Redesigning a minibinder against a bacterial nucleoid-associated protein

The target is a nucleoid-associated protein from Bacteroidota, possibly a single domain of it.

Target sequence: MFGDLMGKLKEAQKQMEQIKGRLNNIYVNAESTDKDIKVTINGNRVVRDIVIDKALLINGNTEELQNKLVHTINKAIEQANKLNESEMQGAAKSMLPGFPGL

Starting binder, 94 residues: SRLKRKILLFLRALIRIARRVIPNPSPVQQRALDAFLREVERLENSDGDDDAHMAIYRRAADRFVQVMTLRGQPAVTQEVIDEVERIARRVEAL

Predicted structure:
Amino acid sequence: MFGDLMGKLKEAQKQMEQIKGRLNNIYVNAESTDKDIKVTINGNRVVRDIVIDKALLINGNTEELQNKLVHTINKAIEQANKLNESEMQGAAKSMLPGFPGL
Amino acid sequence: SRLKRKILLFLRALIRIARRVIPNPSPVQQRALDAFLREVERLENSDGDDDAHMAIYRRAADRFVQVMTLRGQPAVTQEVIDEVERIARRVEAL
């Protein structure tokens, strides 16, 4: 008599797995203020690439590089979080039409 | 009634699962959880027939799915599904 809930939970699981698969292939970029560091991240918060301007390696110091990397990576994570949230909200809406509070 | 008692046992087990999986609910999750709890209270106070109790159950089940799917991370893991299924079988056998 509780089988309808199992079906709904299994469908929700499938939808979330499909969303996770899509998010693996959606990318965003974050840059340092001076644009001498670029970080590419996907919707599942996997960093795919970091590009550092050679001038920063030659003319900068370790502390400057580390601080810029931390800041730029955190910007990338924030953008990935927004991408993830947007994709998940769209899926929840299509799966459960009419649910309030999305 | 026997059906009412089985439904209440099952829904109370679902509350425990939701609280374990979502220990710090967001405001949206908390609103869905509160709606679920209101359906459980409605069932506790119901003098209706089996059809009325099943209608309450179906609304509560929808609220549980809502709780478990909000905020995007899959709270609906295979472990959770297996646990819910085990509880359902146990309650049905009572």

Everything below, structures and outcomes alike, comes from computation; no effect described here has been measured at the bench.

The first round makes two mutations in the starting design: glutamine in place of Met68, on the binder's third helix, and isoleucine in place of Val76, on its fourth. The pair is predicted to be neutral, so the starting design stays the best so far. Met68 has no lasting contact with the target, while Gln68 rests against the target's Leu9. Val76 sits on that same Leu9, whereas Ile76 moves over to the target's Ala12 and Gln13 and hydrogen-bonds to Gln13 through its backbone. Contacts seem to be exchanged more than added, which may be why little changes.

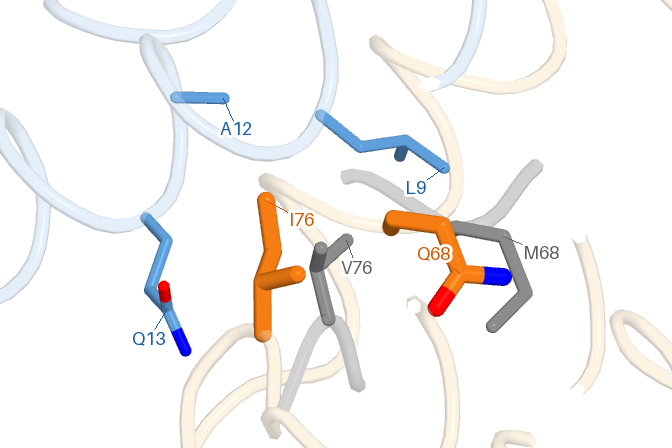
Close-up of glutamine in place of Met68 and isoleucine in place of Val76, with the old side chains in gray, the new ones in orange, and target residues Leu9, Ala12 and Gln13 in blue. The close-ups each come from a single predicted structure, whose polar contacts are dashed; the text counts only contacts that most of the models share.

The next round puts isoleucine in place of Leu3, on the first helix, and alanine in place of Gln66, on the third. It ranks about level with the starting design, which is kept. Residue 3 touches the target's Met1 before and after. Gln66 lies against the target's Phe99, and the smaller Ala66 still reaches Phe99 and also Leu96. These target residues are nonpolar, so giving up glutamine's polar group probably costs little.

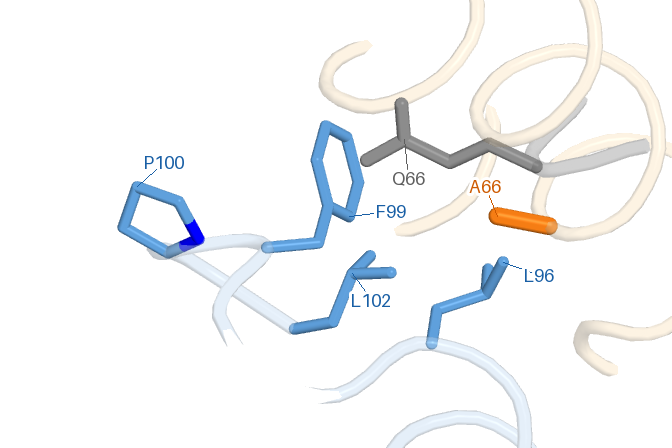
Close-up of alanine in place of Gln66, with target residues Leu96, Phe99, Pro100 and Leu102.

Two third-helix mutations follow, again in the starting design: leucine in place of Arg58 and tyrosine in place of Leu70. Together they are predicted to impair binding, and neither is carried forward. Beforehand, Arg58 only grazes the target's Asp4 and Leu70 has no lasting contact. The model gives no reliable placement for the variant, so its contacts cannot explain the result or show which mutation matters more.

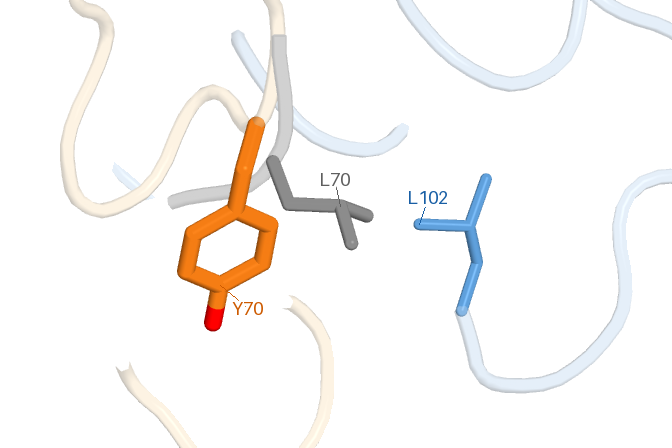
Close-up of tyrosine in place of Leu70, with the variant laid onto the earlier design's pose and target residue Leu102 drawn.

Position 66 comes up again, now with tyrosine in place of Gln66, along with valine in place of Thr77 on the fourth helix. This ranks far better than the starting design and becomes the best design so far. Where Gln66 touches only the target's Phe99, Tyr66 spreads over Ala92, Leu96, Phe99 and Leu102. Thr77 barely meets the target's Gln13, but Val77 sits against Met16. Elsewhere, the binder's Ser26 gains a hydrogen bond to the target's Glu85, and Val28 settles on Glu85 and Gln89. A likely reason is the larger nonpolar contact, though the two mutations came together and the credit cannot be divided.

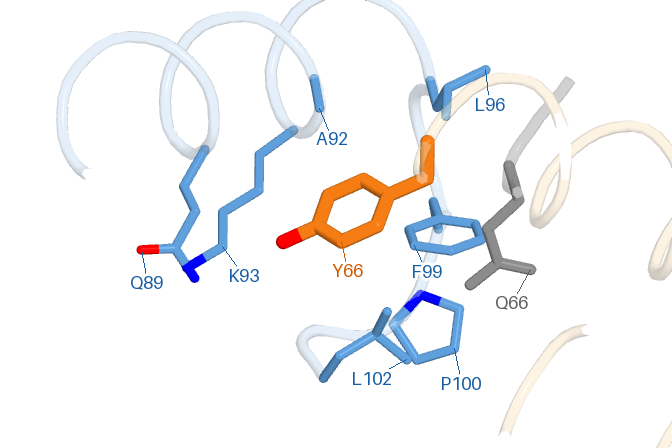
Close-up of tyrosine in place of Gln66, with target residues Gln89, Ala92, Lys93, Leu96, Phe99, Pro100 and Leu102.

The next mutation is made alone, in the Tyr66 and Val77 design: leucine in place of Ala32, on the second helix. It is predicted to be deleterious, and Ala32 stays. Ala32 just brushes the target's Leu102, while Leu32 lies firmly against Phe99. Despite that new contact, the binder's Asp62 loses its hold on Phe99 and Pro74 its hold on the target's Lys20. The extra bulk may disturb its surroundings more than it helps.

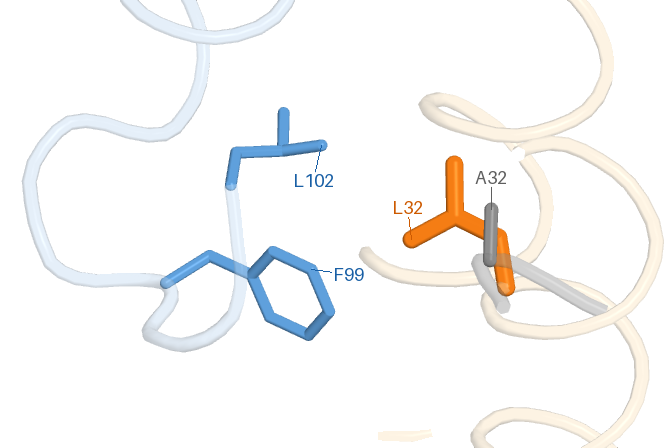
Close-up of leucine in place of Ala32, with target residues Phe99 and Leu102.

On the fourth helix, arginine in place of Ala88 is a drastic change in size and charge, yet the prediction is neutral and the best design so far is unchanged. Both side chains rest on the target's Phe2. Around them, the binder's Ile7 gains contact with Phe2 and Ile81 with Met6, while Lys6 leaves Met1 and Phe64 leaves Leu5. Arginine's long carbon chain can probably lie along Phe2 much as alanine does, while its charge finds no partner.

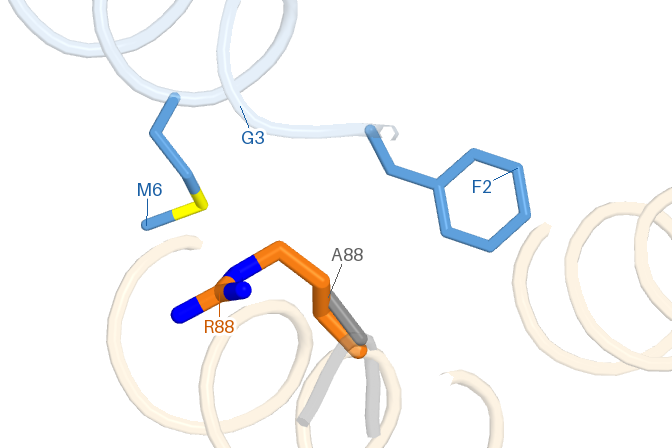
Close-up of arginine in place of Ala88, with target residues Phe2, Gly3 and Met6.

Position 70 returns with phenylalanine in place of Leu70. This single mutation ranks worse than the best design so far and is dropped. In that design Leu70 touches the target's Met88 and Gln89; Phe70 keeps Gln89 but exchanges Met88 for Glu85. Val28 also loses Gln89, and Pro74 loses Lys20. One plausible reading is that a bulky aromatic ring gains less beside a charged glutamate than leucine does beside a methionine.

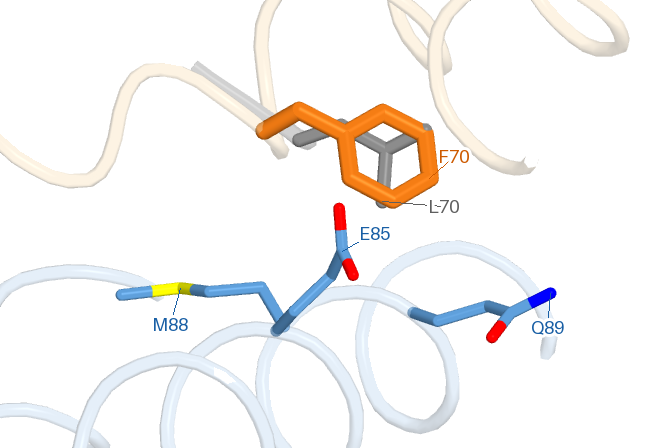
Close-up of phenylalanine in place of Leu70, with target residues Glu85, Met88 and Gln89.

The following round pairs arginine in place of Gly72, in the loop before the fourth helix, with leucine in place of Gln78 on that helix. The result is a predicted loss, and both are set aside. Residue 72 only skims the target's Met16 and Met88 in either form. Gln78 hydrogen-bonds to the target's Gln13, whereas Leu78 merely leans on it. The contacts of Ser26 and Val28 with Glu85 and Gln89 vanish too. Leucine's side chain cannot hydrogen-bond, which may contribute, but the pairing leaves the share of each mutation open.

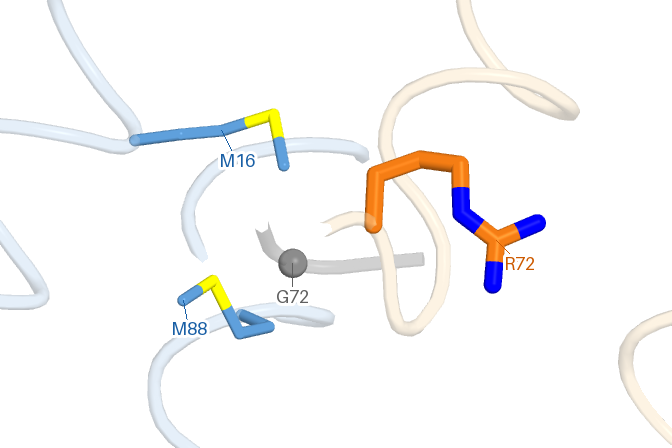
Close-up of arginine in place of Gly72, with target residues Met16 and Met88.

Position 78 changes again, to asparagine in place of Gln78, together with leucine in place of Phe64 on the third helix. The pair ranks far worse than the best design so far, which therefore stands. Asn78 keeps the hydrogen bond to the target's Gln13. Phe64, by contrast, sits on the target's Leu5 and Leu9, and Leu64 scarcely reaches Leu5. The contacts of Ser26 and Val28 are lost here as well. The missing aromatic bulk at 64 is the more likely culprit, although no round tests it alone.

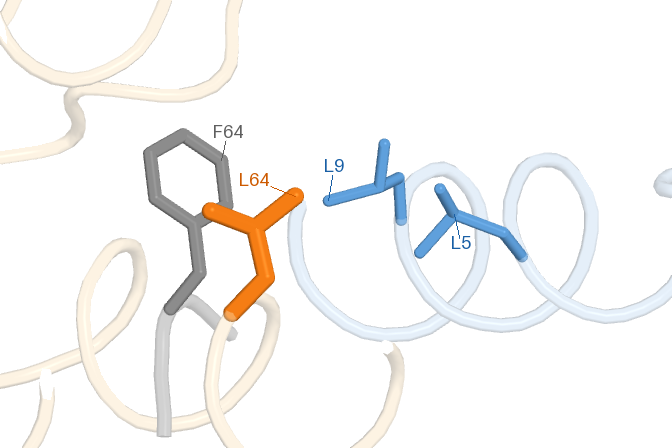
Close-up of leucine in place of Phe64, with target residues Leu5 and Leu9.

Next come tyrosine in place of Phe10, on the first helix, and lysine in place of Arg31, on the second. Their combined effect is predicted to be neutral, and neither is adopted. Tyr10 holds the same target residues as Phe10, Leu5 and Phe2. Arg31 hydrogen-bonds through its side chain to the backbone of the target's Leu102, while Lys31 only rests against that residue. The aromatic ring and the positive charge are both preserved, which probably limits the effect.

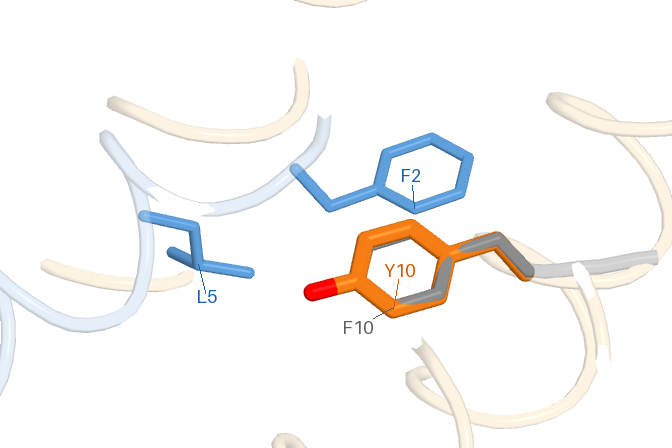
Close-up of tyrosine in place of Phe10, with target residues Phe2 and Leu5.

Glutamate in place of Arg63, on the third helix, reverses a charge at the edge of the contact with the target's Phe99. Binding is predicted to be essentially unaffected, and Arg63 remains. Both side chains touch Phe99, though the binder's Tyr66 loses Leu96. Phe99 carries no charge, so the sign of the charge facing it may matter little.

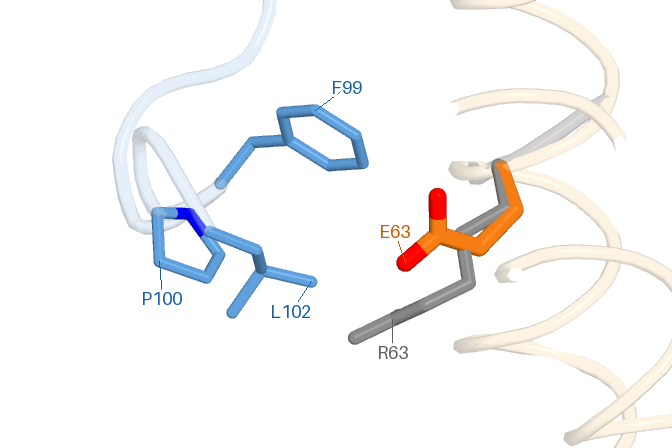
Close-up of glutamate in place of Arg63, with target residues Phe99, Pro100 and Leu102.

Another pair follows: proline in place of Val28, on the second helix, and alanine in place of Val77, on the fourth. It is predicted to impair binding and is not kept. Val28 rests on the target's Glu85 and Gln89, but Pro28 only grazes Gln89 and Leu102. Val77 sits on Met16, while Ala77 barely meets Gln13. Ser26 also loses its hydrogen bond to Glu85. Both positions give up contact, so either could be responsible.

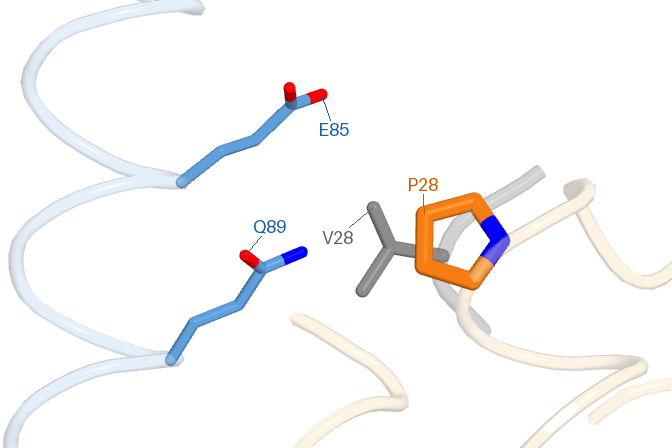
Close-up of proline in place of Val28, with target residues Glu85 and Gln89.

Alanine in place of Val28, this time by itself, ranks about the same as the best design so far, so valine stays. Ala28 gives up the target's Gln89 but keeps Glu85. The side chain's size at 28 therefore seems not to be critical, and the previous loss more likely comes from proline itself, from Ala77, or from both.

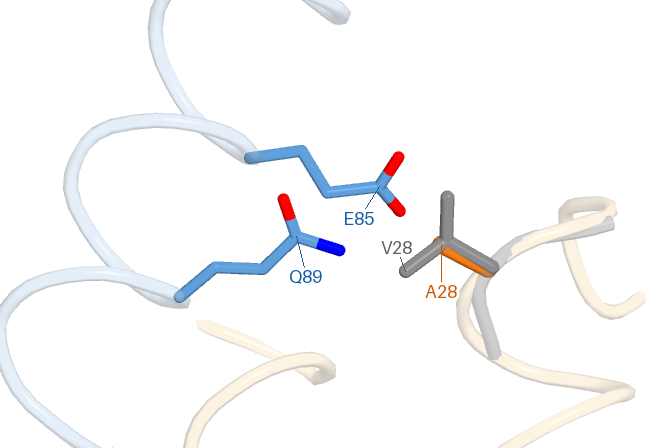
Close-up of alanine in place of Val28, with target residues Glu85 and Gln89.

The next pair is valine in place of Thr69, on the third helix, and arginine in place of Gln78, on the fourth. It is predicted to be beneficial, and both mutations enter the best design so far. Thr69 already touches the target's Met16, Met88 and Ala92, and Val69 adds Met95. Arg78 gives up the hydrogen bond to Gln13 but still rests on it, and forms a salt bridge with the target's Glu17. A nonpolar side chain among methionines and an arginine facing a glutamate are both sensible matches, but their contributions are not separated.

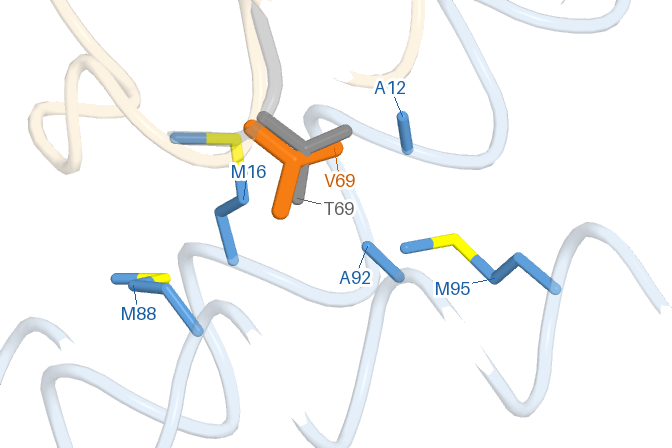
Close-up of valine in place of Thr69, with target residues Ala12, Met16, Met88, Ala92 and Met95.

In the loop before the fourth helix, arginine in place of Gln73 is predicted to be neutral and is not carried forward. Gln73 barely touches the target's Met16 and Arg45, and Arg73 ends up near Arg45. Two positive charges repel, but the contact here is so slight that the penalty is probably small.

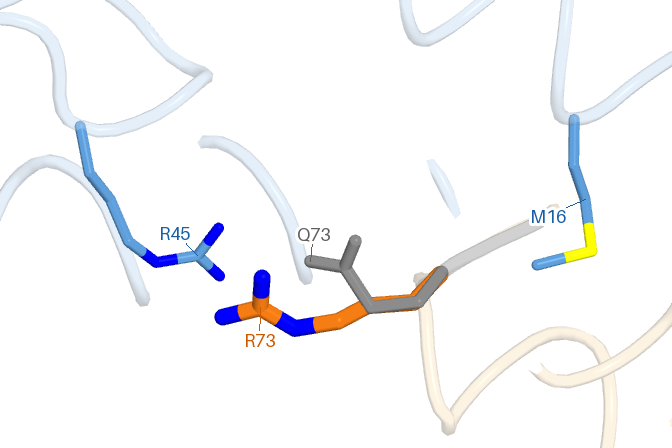
Close-up of arginine in place of Gln73, with target residues Met16 and Arg45.

Two third-helix mutations come next, lysine in place of Arg63 and phenylalanine in place of Tyr66. They make no clear predicted difference, and the best design so far is retained. Lys63 loses the contact with the target's Phe99. Phe66 keeps Tyr66's contacts with Ala92, Leu96 and Phe99 and adds Leu102. The tyrosine's hydroxyl seems dispensable in this nonpolar setting.

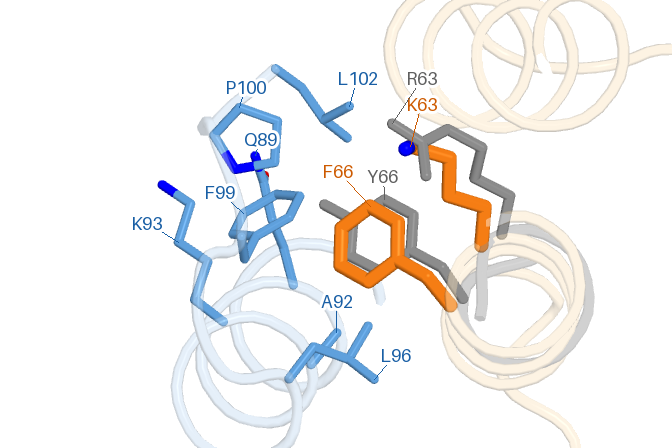
Close-up of phenylalanine in place of Tyr66 and lysine in place of Arg63, with target residues Gln89, Ala92, Lys93, Leu96, Phe99, Pro100 and Leu102.

Position 66 then takes isoleucine in place of Tyr66, with nothing else altered. This ranks better and becomes the best design so far. Ile66 touches the same target residues as Tyr66: Ala92, Leu96 and Phe99. Nearby, Arg31's side-chain hydrogen bond moves from the backbone of the target's Leu102 to that of Gly101, and Ala32 gains Phe99. Isoleucine suits a nonpolar patch, but so does phenylalanine, which brought no gain alongside Lys63, so the contacts do not fully explain this improvement.

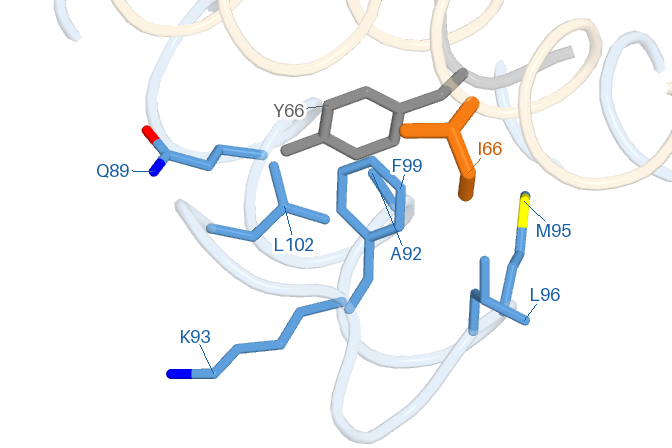
Close-up of isoleucine in place of Tyr66, with target residues Gln89, Ala92, Lys93, Met95, Leu96, Phe99 and Leu102.

Finally, lysine in place of Gln73 is combined with leucine in place of Glu92, near the end of the fourth helix. The prediction is neutral, and neither mutation is kept. Residue 73 stays marginal. Glu92's side chain hydrogen-bonds to the backbone of the target's Met1 and Phe2 and also rests on Phe2; Leu92 loses the hydrogen bonds but sits against both residues. Added nonpolar contact may roughly offset the lost polar contact.

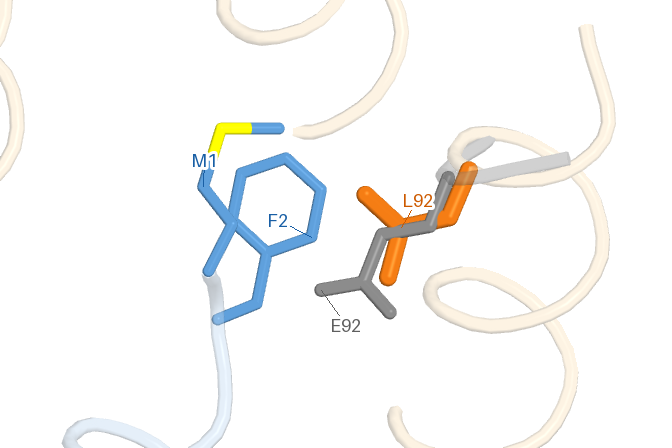
Close-up of leucine in place of Glu92, with target residues Met1 and Phe2.

The overall best is thus the design with Ile66, Val69, Val77 and Arg78, which is predicted to rank far better than the starting design.

Final binder: SRLKRKILLFLRALIRIARRVIPNPSPVQQRALDAFLREVERLENSDGDDDAHMAIYRRAADRFVIVMVLRGQPAVVREVIDEVERIARRVEAL

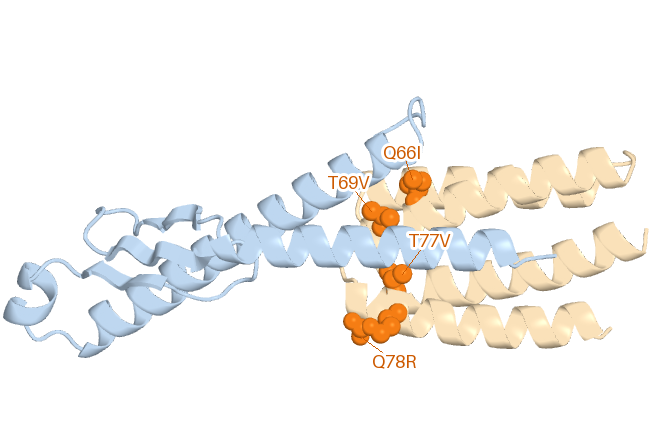
The whole final complex, with the target in pale blue, the binder in pale orange, and the side chains that differ from the start as orange spheres.

For this target, the predictions favor a nonpolar third helix on the binder. Position 66, facing the target's Ala92, Leu96 and Phe99, does best with isoleucine; tyrosine arrived with a large gain shared with Val77, while alanine in place of the original glutamine, tested beside another mutation, changed little. Position 69 suits valine among the target's methionines, though its gain is shared with Arg78. Position 64 appears to need phenylalanine against Leu5 and Leu9, a lesson drawn from a paired round. Position 70 favors leucine: phenylalanine alone ranks worse, and tyrosine fared badly in company.

On the fourth helix, valine at 77 belongs to the best design, facing Met16, and arginine at 78 can pair with the target's Glu17. Leucine and asparagine at 78 both appeared in losing pairs, so neither is settled. On the second helix, position 32 should stay small, since leucine there is predicted to impair binding, and proline at 28 is a risk, whereas alanine is tolerated.

Other positions look forgiving. Residue 88 accepts arginine and residue 63 accepts glutamate, while changes at 3, 10, 31, 73 and 92 made little difference in the rounds that included them. What to avoid is extra bulk at 32 or an aromatic ring at 70, even when it brings a new contact: in these predictions, touching more of the target is not enough by itself.